# Side-chain replacements in an antibody Fv modelled against a PemK-like, MazF-like toxin

The target is a PemK-like, MazF-like toxin of a type II toxin-antitoxin system from Pseudomonadota.

Target sequence: MAIDLPQSGQVIRYSYLWHDEYGRGLEEGRKDRPCAVILALARDDGETQVVVLPITHSPPSDPSHAVAIPAATKQRLGLDDLPSFIVLTEANRFFWPGPDLRPFETDAGSRVVYGLLPRKLFLEVRDRFVQLARAGRAGFVPRSE

Starting Fv, with heavy (HC) and light (LC) chains each numbered sequentially: VH: QVQLQESGPGLVKPSETLSLTCTVSGFSVNRRRLHWVRQAPGKGLEWLGVIRSGGRTEYNTPFTSRLTISVDTSKNQFSLKLSSVTAADTAVYYCARLLVTGFNHWGQGTLVTVSS VL: EIVLTQSPDFQSVTPKEKVTITCRASQSVYRFYHWYQQKPDQSPKLLIKHGSTRQSGIPSRFSGSGSGTDFTLTINSLEAEDAATYYCQQAYINISTFGQGTKLEIK

All structures and binding effects described here are predicted by computation, and none is measured experimentally.

Variant 1. HC Arg52Phe, in CDR-H2, is predicted to be strongly deleterious relative to the starting design. The arginine lies against target Glu28 and Arg102 and forms salt bridges with target Glu28 and Asp32. With phenylalanine, the Fv cannot be placed reliably on the target. Losing the bridges probably costs more than is gained by removing a positive charge beside target Arg102. The starting design remains the current lead.

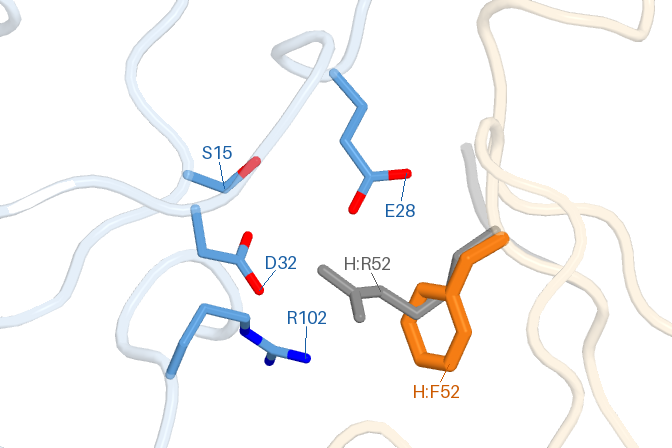
HC Arg52Phe laid onto the starting pose, with the old side chain in gray, the new one in orange and target Glu28, Asp32 and Arg102 in blue. The close-ups each come from a single predicted structure, whose polar contacts are dashed; only those that persist from model to model count as bonds in the text.

Variant 2. HC Arg56Gln, also in CDR-H2, greatly underperforms the current lead in silico. The arginine pairs with target Asp32, whereas the glutamine variant has no well-defined binding mode. Glutamine can donate hydrogen bonds but has no charge, which suggests that polarity alone is insufficient opposite this carboxylate.

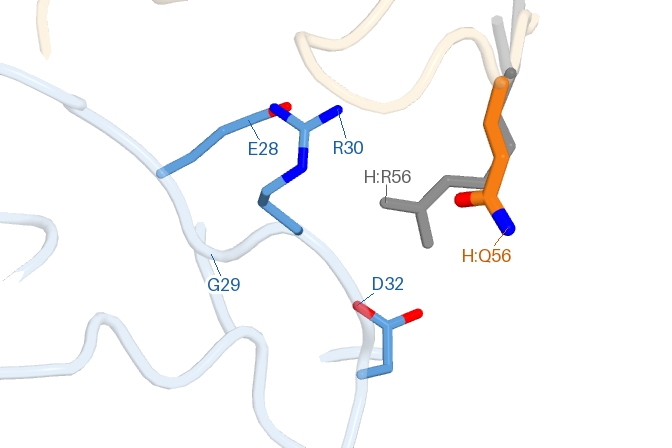
HC Arg56Gln beside target Glu28, Gly29, Arg30 and Asp32.

Variant 3. Together, HC Arg56Lys and the CDR-L3 replacement LC Tyr92Phe are predicted to be very harmful. In the current lead, HC Arg56 bridges to target Asp32, and LC Tyr92 rests on target Ile3 and Pro97. The variant's arrangement is too uncertain to assign contacts. Lysine keeps the charge but lacks arginine's broad guanidinium group, and phenylalanine keeps the ring but lacks the hydroxyl. Either loss, or both, could be responsible.

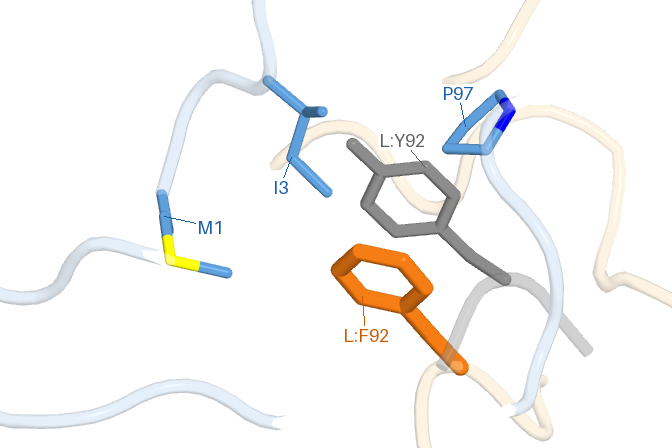
LC Tyr92Phe with target Met1, Ile3 and Pro97.

Variant 4. With LC Tyr30Leu in CDR-L1, the Fv underperforms in silico by a wide margin. The tyrosine hydrogen-bonds to the backbone of target Ile3 and leans against target Pro97, and no dependable complex emerges without it. Leucine is hydrophobic but offers neither a polar tip nor a flat face for the proline ring, both of which may matter here.

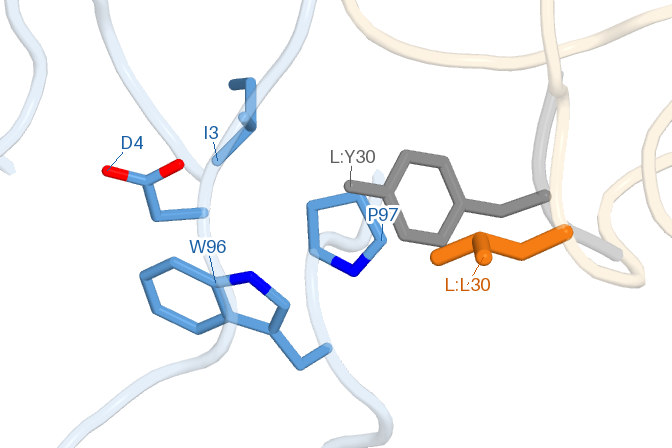
LC Tyr30Leu near target Ile3, Asp4, Trp96 and Pro97.

Variant 5. A strongly deleterious effect is predicted for HC Arg32Tyr in CDR-H1. The arginine runs alongside target Glu27, forms a salt bridge with it and hydrogen-bonds to the backbone of target Gly25. The tyrosine variant's position on the target is unresolved. A rigid, neutral ring is presumably a poor substitute for a flexible cation that reaches both acid and backbone.

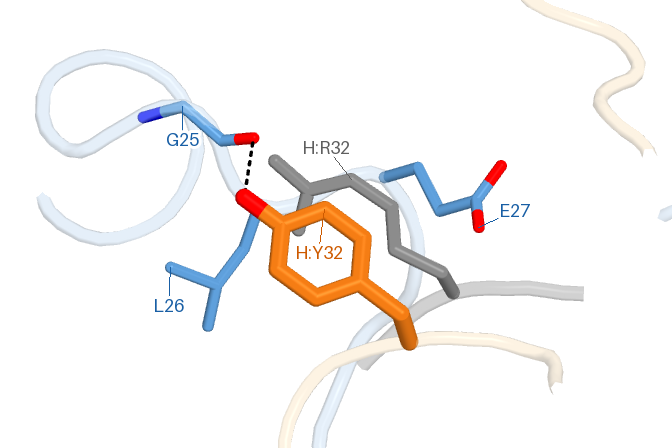
HC Arg32Tyr alongside target Gly25, Leu26 and Glu27.

Variant 6. LC Phe32Val, in CDR-L1, is predicted to be harmful. Phenylalanine covers target Trp96, Pro97 and Gly98, while valine only grazes Pro97 and appears too short to fill this nonpolar patch. Elsewhere, HC Arg31 loses its packing against target Gly29 and approaches the like charge of target Arg24, and HC Arg56 gains contact with target Lys31.

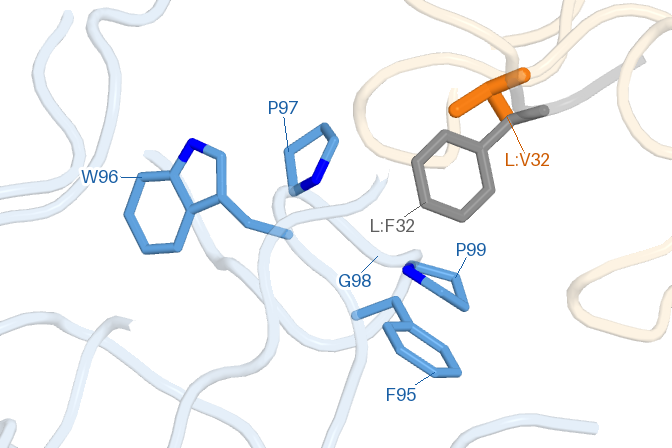
LC Phe32Val with the target segment from Phe95 to Pro99.

Variant 7. The CDR-H2 replacement HC Ser53Gln severely underperforms in silico. Serine sits against target Glu28, hydrogen-bonds to it through its own main chain, and also bonds to the backbone of target Gly29. Glutamine yields no trustworthy docking geometry, possibly because a longer side chain cannot fit so close to the target loop. The starting design is still the current lead.

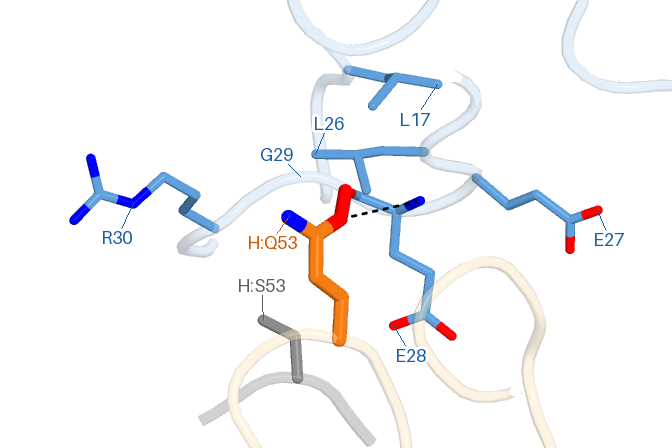
HC Ser53Gln with target Leu17 and the loop from Leu26 to Arg30.

Variant 8. HC Phe103Lys, in CDR-H3, is predicted to be beneficial and is carried forward in the current lead. Neither side chain makes a persistent contact with the target, although LC Arg31 gains packing against target Phe95. An indirect effect on loop shape or on the pairing of the two chains is possible, but direct contacts do not explain the gain.

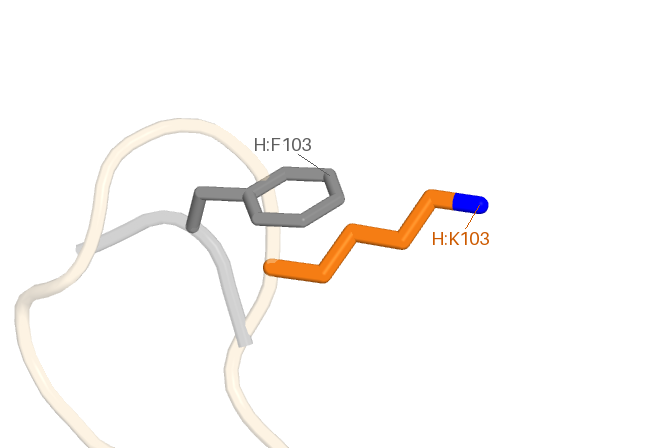
HC Phe103Lys, with no target residue close enough to be drawn.

Variant 9. The combination of HC Arg52Tyr and LC Phe32Asn underperforms the current lead in silico and is not kept. In that lead, HC Arg52 bridges to target Glu28 and Asp100 and bonds to the backbone of target Pro99; tyrosine merely brushes target Glu28 and Arg102. LC Phe32 spans target Trp96 to Pro99, whereas asparagine hardly reaches Pro97. HC Arg33 gains hydrogen bonds, but HC Arg31 loses contacts, including its bridge to target Glu21. Lost charge pairing and lost aromatic packing may both contribute.

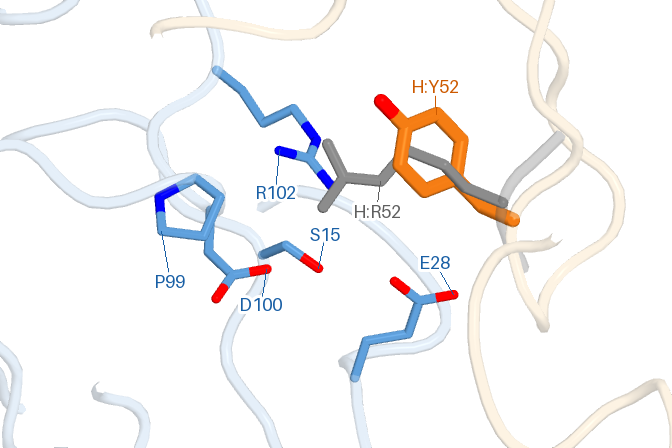
HC Arg52Tyr near target Glu28, Pro99, Asp100 and Arg102.

Variant 10. HC Arg56Phe is predicted to be highly deleterious. In the current lead, this arginine pairs with target Glu28 and Asp32, hydrogen-bonds to the backbone of target Gly29 and lies along target Lys31. The variant has no reliable bound structure. Phenylalanine could in principle supply packing, but none of the polar interactions, whose absence is the likely cause.

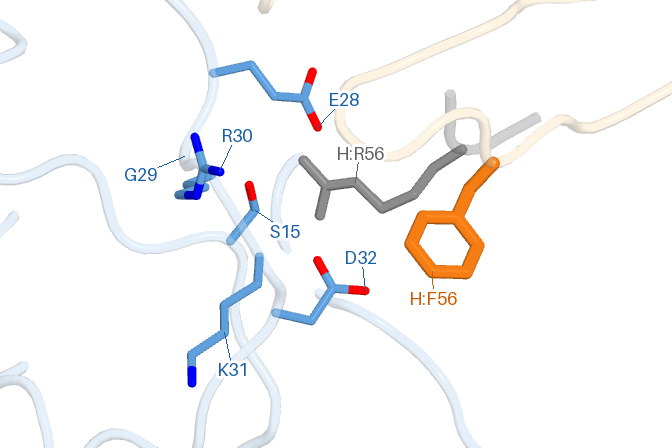
HC Arg56Phe with the target segment from Glu28 to Asp32.

Variant 11. A neutral effect is predicted for HC Asn30Ile in CDR-H1, and the current lead keeps its asparagine. Both residues make only marginal contact with target Leu26, so the added hydrophobic surface seems to find little to bury against. Meanwhile, HC Arg52 switches its salt bridge from target Asp100 to Asp32, and HC Arg33 gains a hydrogen bond to the backbone of target Pro99.

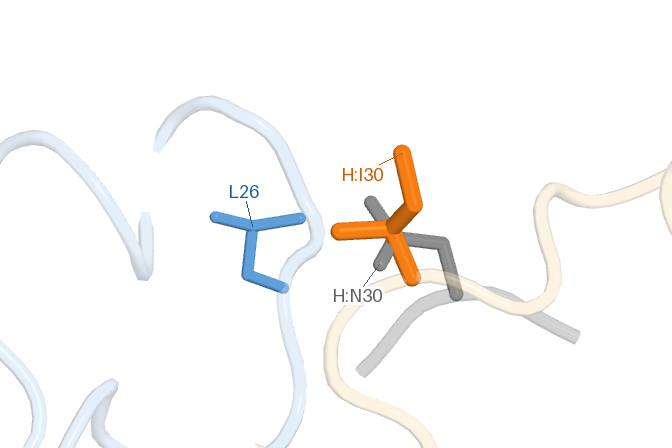
HC Asn30Ile next to target Leu26.

Variant 12. HC Arg56Tyr markedly underperforms in silico. Arginine's bridges to target Glu28 and Asp32 and its bond to the target Gly29 backbone give way to a complex too uncertain to interpret. A hydroxyl on the ring evidently does not compensate. Taken with glutamine and phenylalanine, this suggests that the position needs a positive charge.

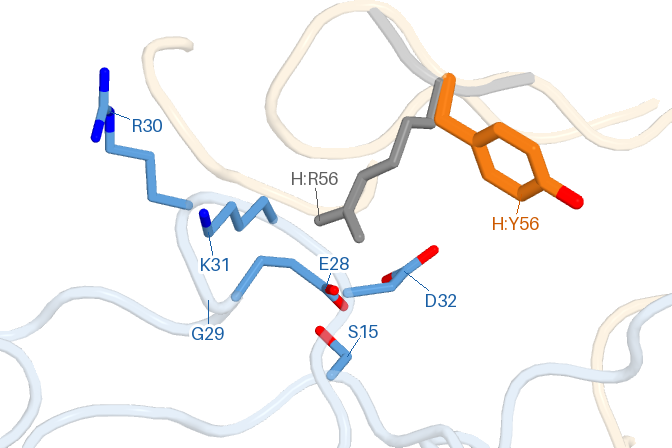
HC Arg56Tyr beside target Glu28, Gly29, Lys31 and Asp32.

Variant 13. With HC Val29Leu in CDR-H1, the Fv outperforms its predecessor in silico and becomes the current lead. Neither residue touches the target consistently, and the only contact change is the loss of the bridge between HC Arg52 and target Asp100, which does not account for the improvement. Leucine might better support the loop carrying HC Arg31, Arg32 and Arg33, but this is conjecture.

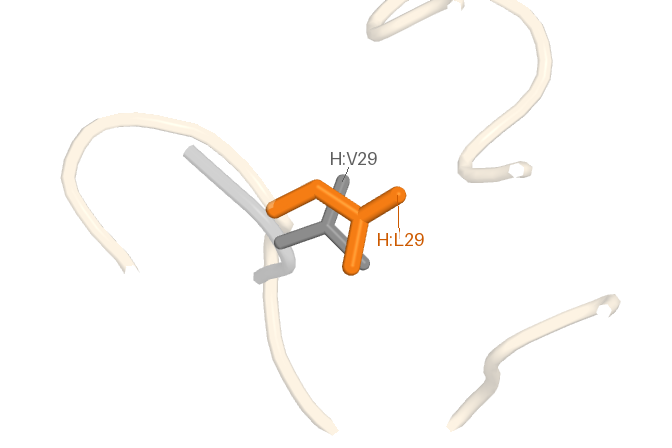
HC Val29Leu, with no target residue near enough to appear.

Variant 14. HC Arg31Asp, a charge reversal in CDR-H1, is predicted to be very harmful. Arginine bridges to Glu21 on a target helix, lies against target Leu26, Gly29 and Arg30, and makes main-chain hydrogen bonds with target Glu27 and Glu28. Aspartate still touches target Leu26 and Arg30, and turns the like-charge approach to the latter into a salt bridge, but loses the rest. Packing of LC Tyr30 on target Trp96 and of LC Arg31 on target Phe95 also disappears. The new ion pair apparently cannot replace the wider network.

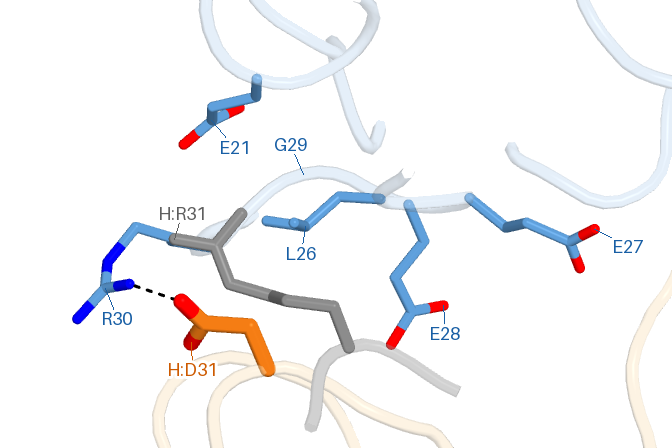
HC Arg31Asp with target Glu21 and the loop from Leu26 to Arg30.

Variant 15. Jointly, HC Val100Arg in CDR-H3 and LC Tyr92Asn in CDR-L3 are predicted to be helpful, and both enter the current lead. Valine only skims target Glu145, whereas arginine forms salt bridges with target Glu28 and Asp100 and bonds to the backbone of target Glu27, despite lying near target Arg143. LC Asn92 gives up the tyrosine's hydrogen bond and packing at target Ile3, and makes only faint contact with target Pro97 to Pro99. The new salt bridges are a plausible source of the gain, but neither replacement is tested alone.

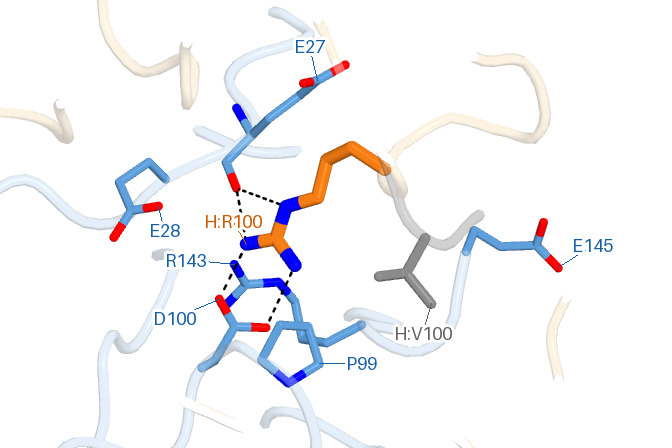
HC Val100Arg, with the old binder laid onto the new pose, near target Glu27, Glu28, Asp100, Arg143 and Glu145.

Variant 16. For HC Arg33Trp, in CDR-H1, the predicted effect is strongly deleterious, and the current lead is unchanged. Arginine pairs with target Glu28 and Asp100, rests on target Pro99 and hydrogen-bonds to its backbone. Tryptophan contacts only target Glu28, through packing and a hydrogen bond. HC Ser53 and Arg56 gain some polar contacts, but HC Arg31 loses its main-chain bonds to target Glu27 and Glu28. Besides removing a charge, the bulky ring probably disturbs the fit of the neighbouring backbone.

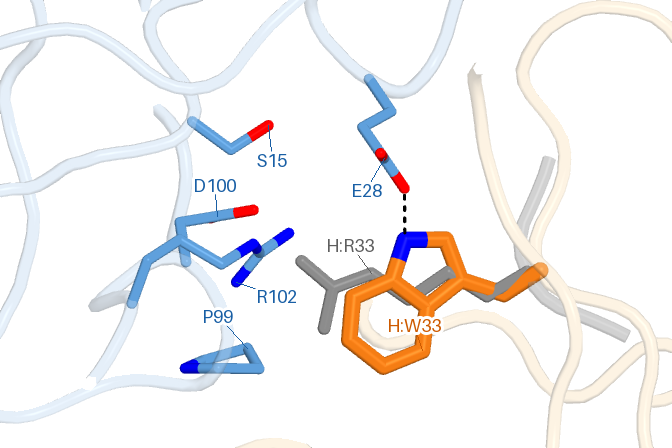
HC Arg33Trp with target Glu28, Pro99, Asp100 and Arg102.

The best design overall is variant 15, which carries HC Val29Leu, HC Val100Arg, HC Phe103Lys and LC Tyr92Asn. It greatly outperforms the starting design in silico, and its interface is modelled with confidence.

Final sequence: VH: QVQLQESGPGLVKPSETLSLTCTVSGFSLNRRRLHWVRQAPGKGLEWLGVIRSGGRTEYNTPFTSRLTISVDTSKNQFSLKLSSVTAADTAVYYCARLLRTGKNHWGQGTLVTVSS VL: EIVLTQSPDFQSVTPKEKVTITCRASQSVYRFYHWYQQKPDQSPKLLIKHGSTRQSGIPSRFSGSGSGTDFTLTINSLEAEDAATYYCQQANINISTFGQGTKLEIK

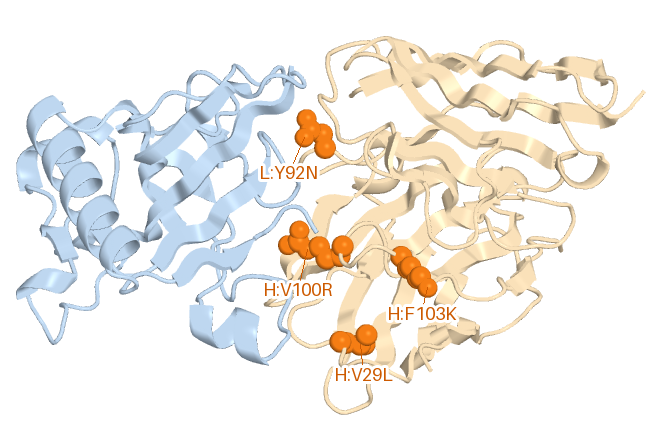
The final complex, with the target in pale blue, the Fv in pale orange and the side chains that differ from the start as orange spheres.

The predictions favor a binder that meets the target's acidic residues with heavy-chain arginines. HC Arg31 pairs with target Glu21, HC Arg32 and Arg97 with target Glu27, HC Arg33 and Arg100 with target Glu28 and Asp100, HC Arg52 with target Glu28 and Asp32, and HC Arg56 with target Asp32. HC Glu58 supplies the opposite charge for target Arg102, and a small serine at HC 53 appears to suit the close approach to the target backbone.

On the light chain, the predictions favor aromatic rings at LC 30 and LC 32 over target Phe95 to Pro99, accompanied by LC Arg31 at target Glu47 and LC Ile93 against target Ile3, Leu101 and Pro103. LC 92 accepts asparagine, at least alongside HC Arg100. Away from direct contact, leucine is preferred at HC 29 and lysine at HC 103, for reasons that remain unclear.

The changes to avoid, by these predictions, are enlarging HC Ser53, replacing the CDR-L1 rings at LC 30 and LC 32 with smaller side chains, and exchanging the CDR-H1 and CDR-H2 arginines for neutral or acidic residues, even where a target arginine lies close by.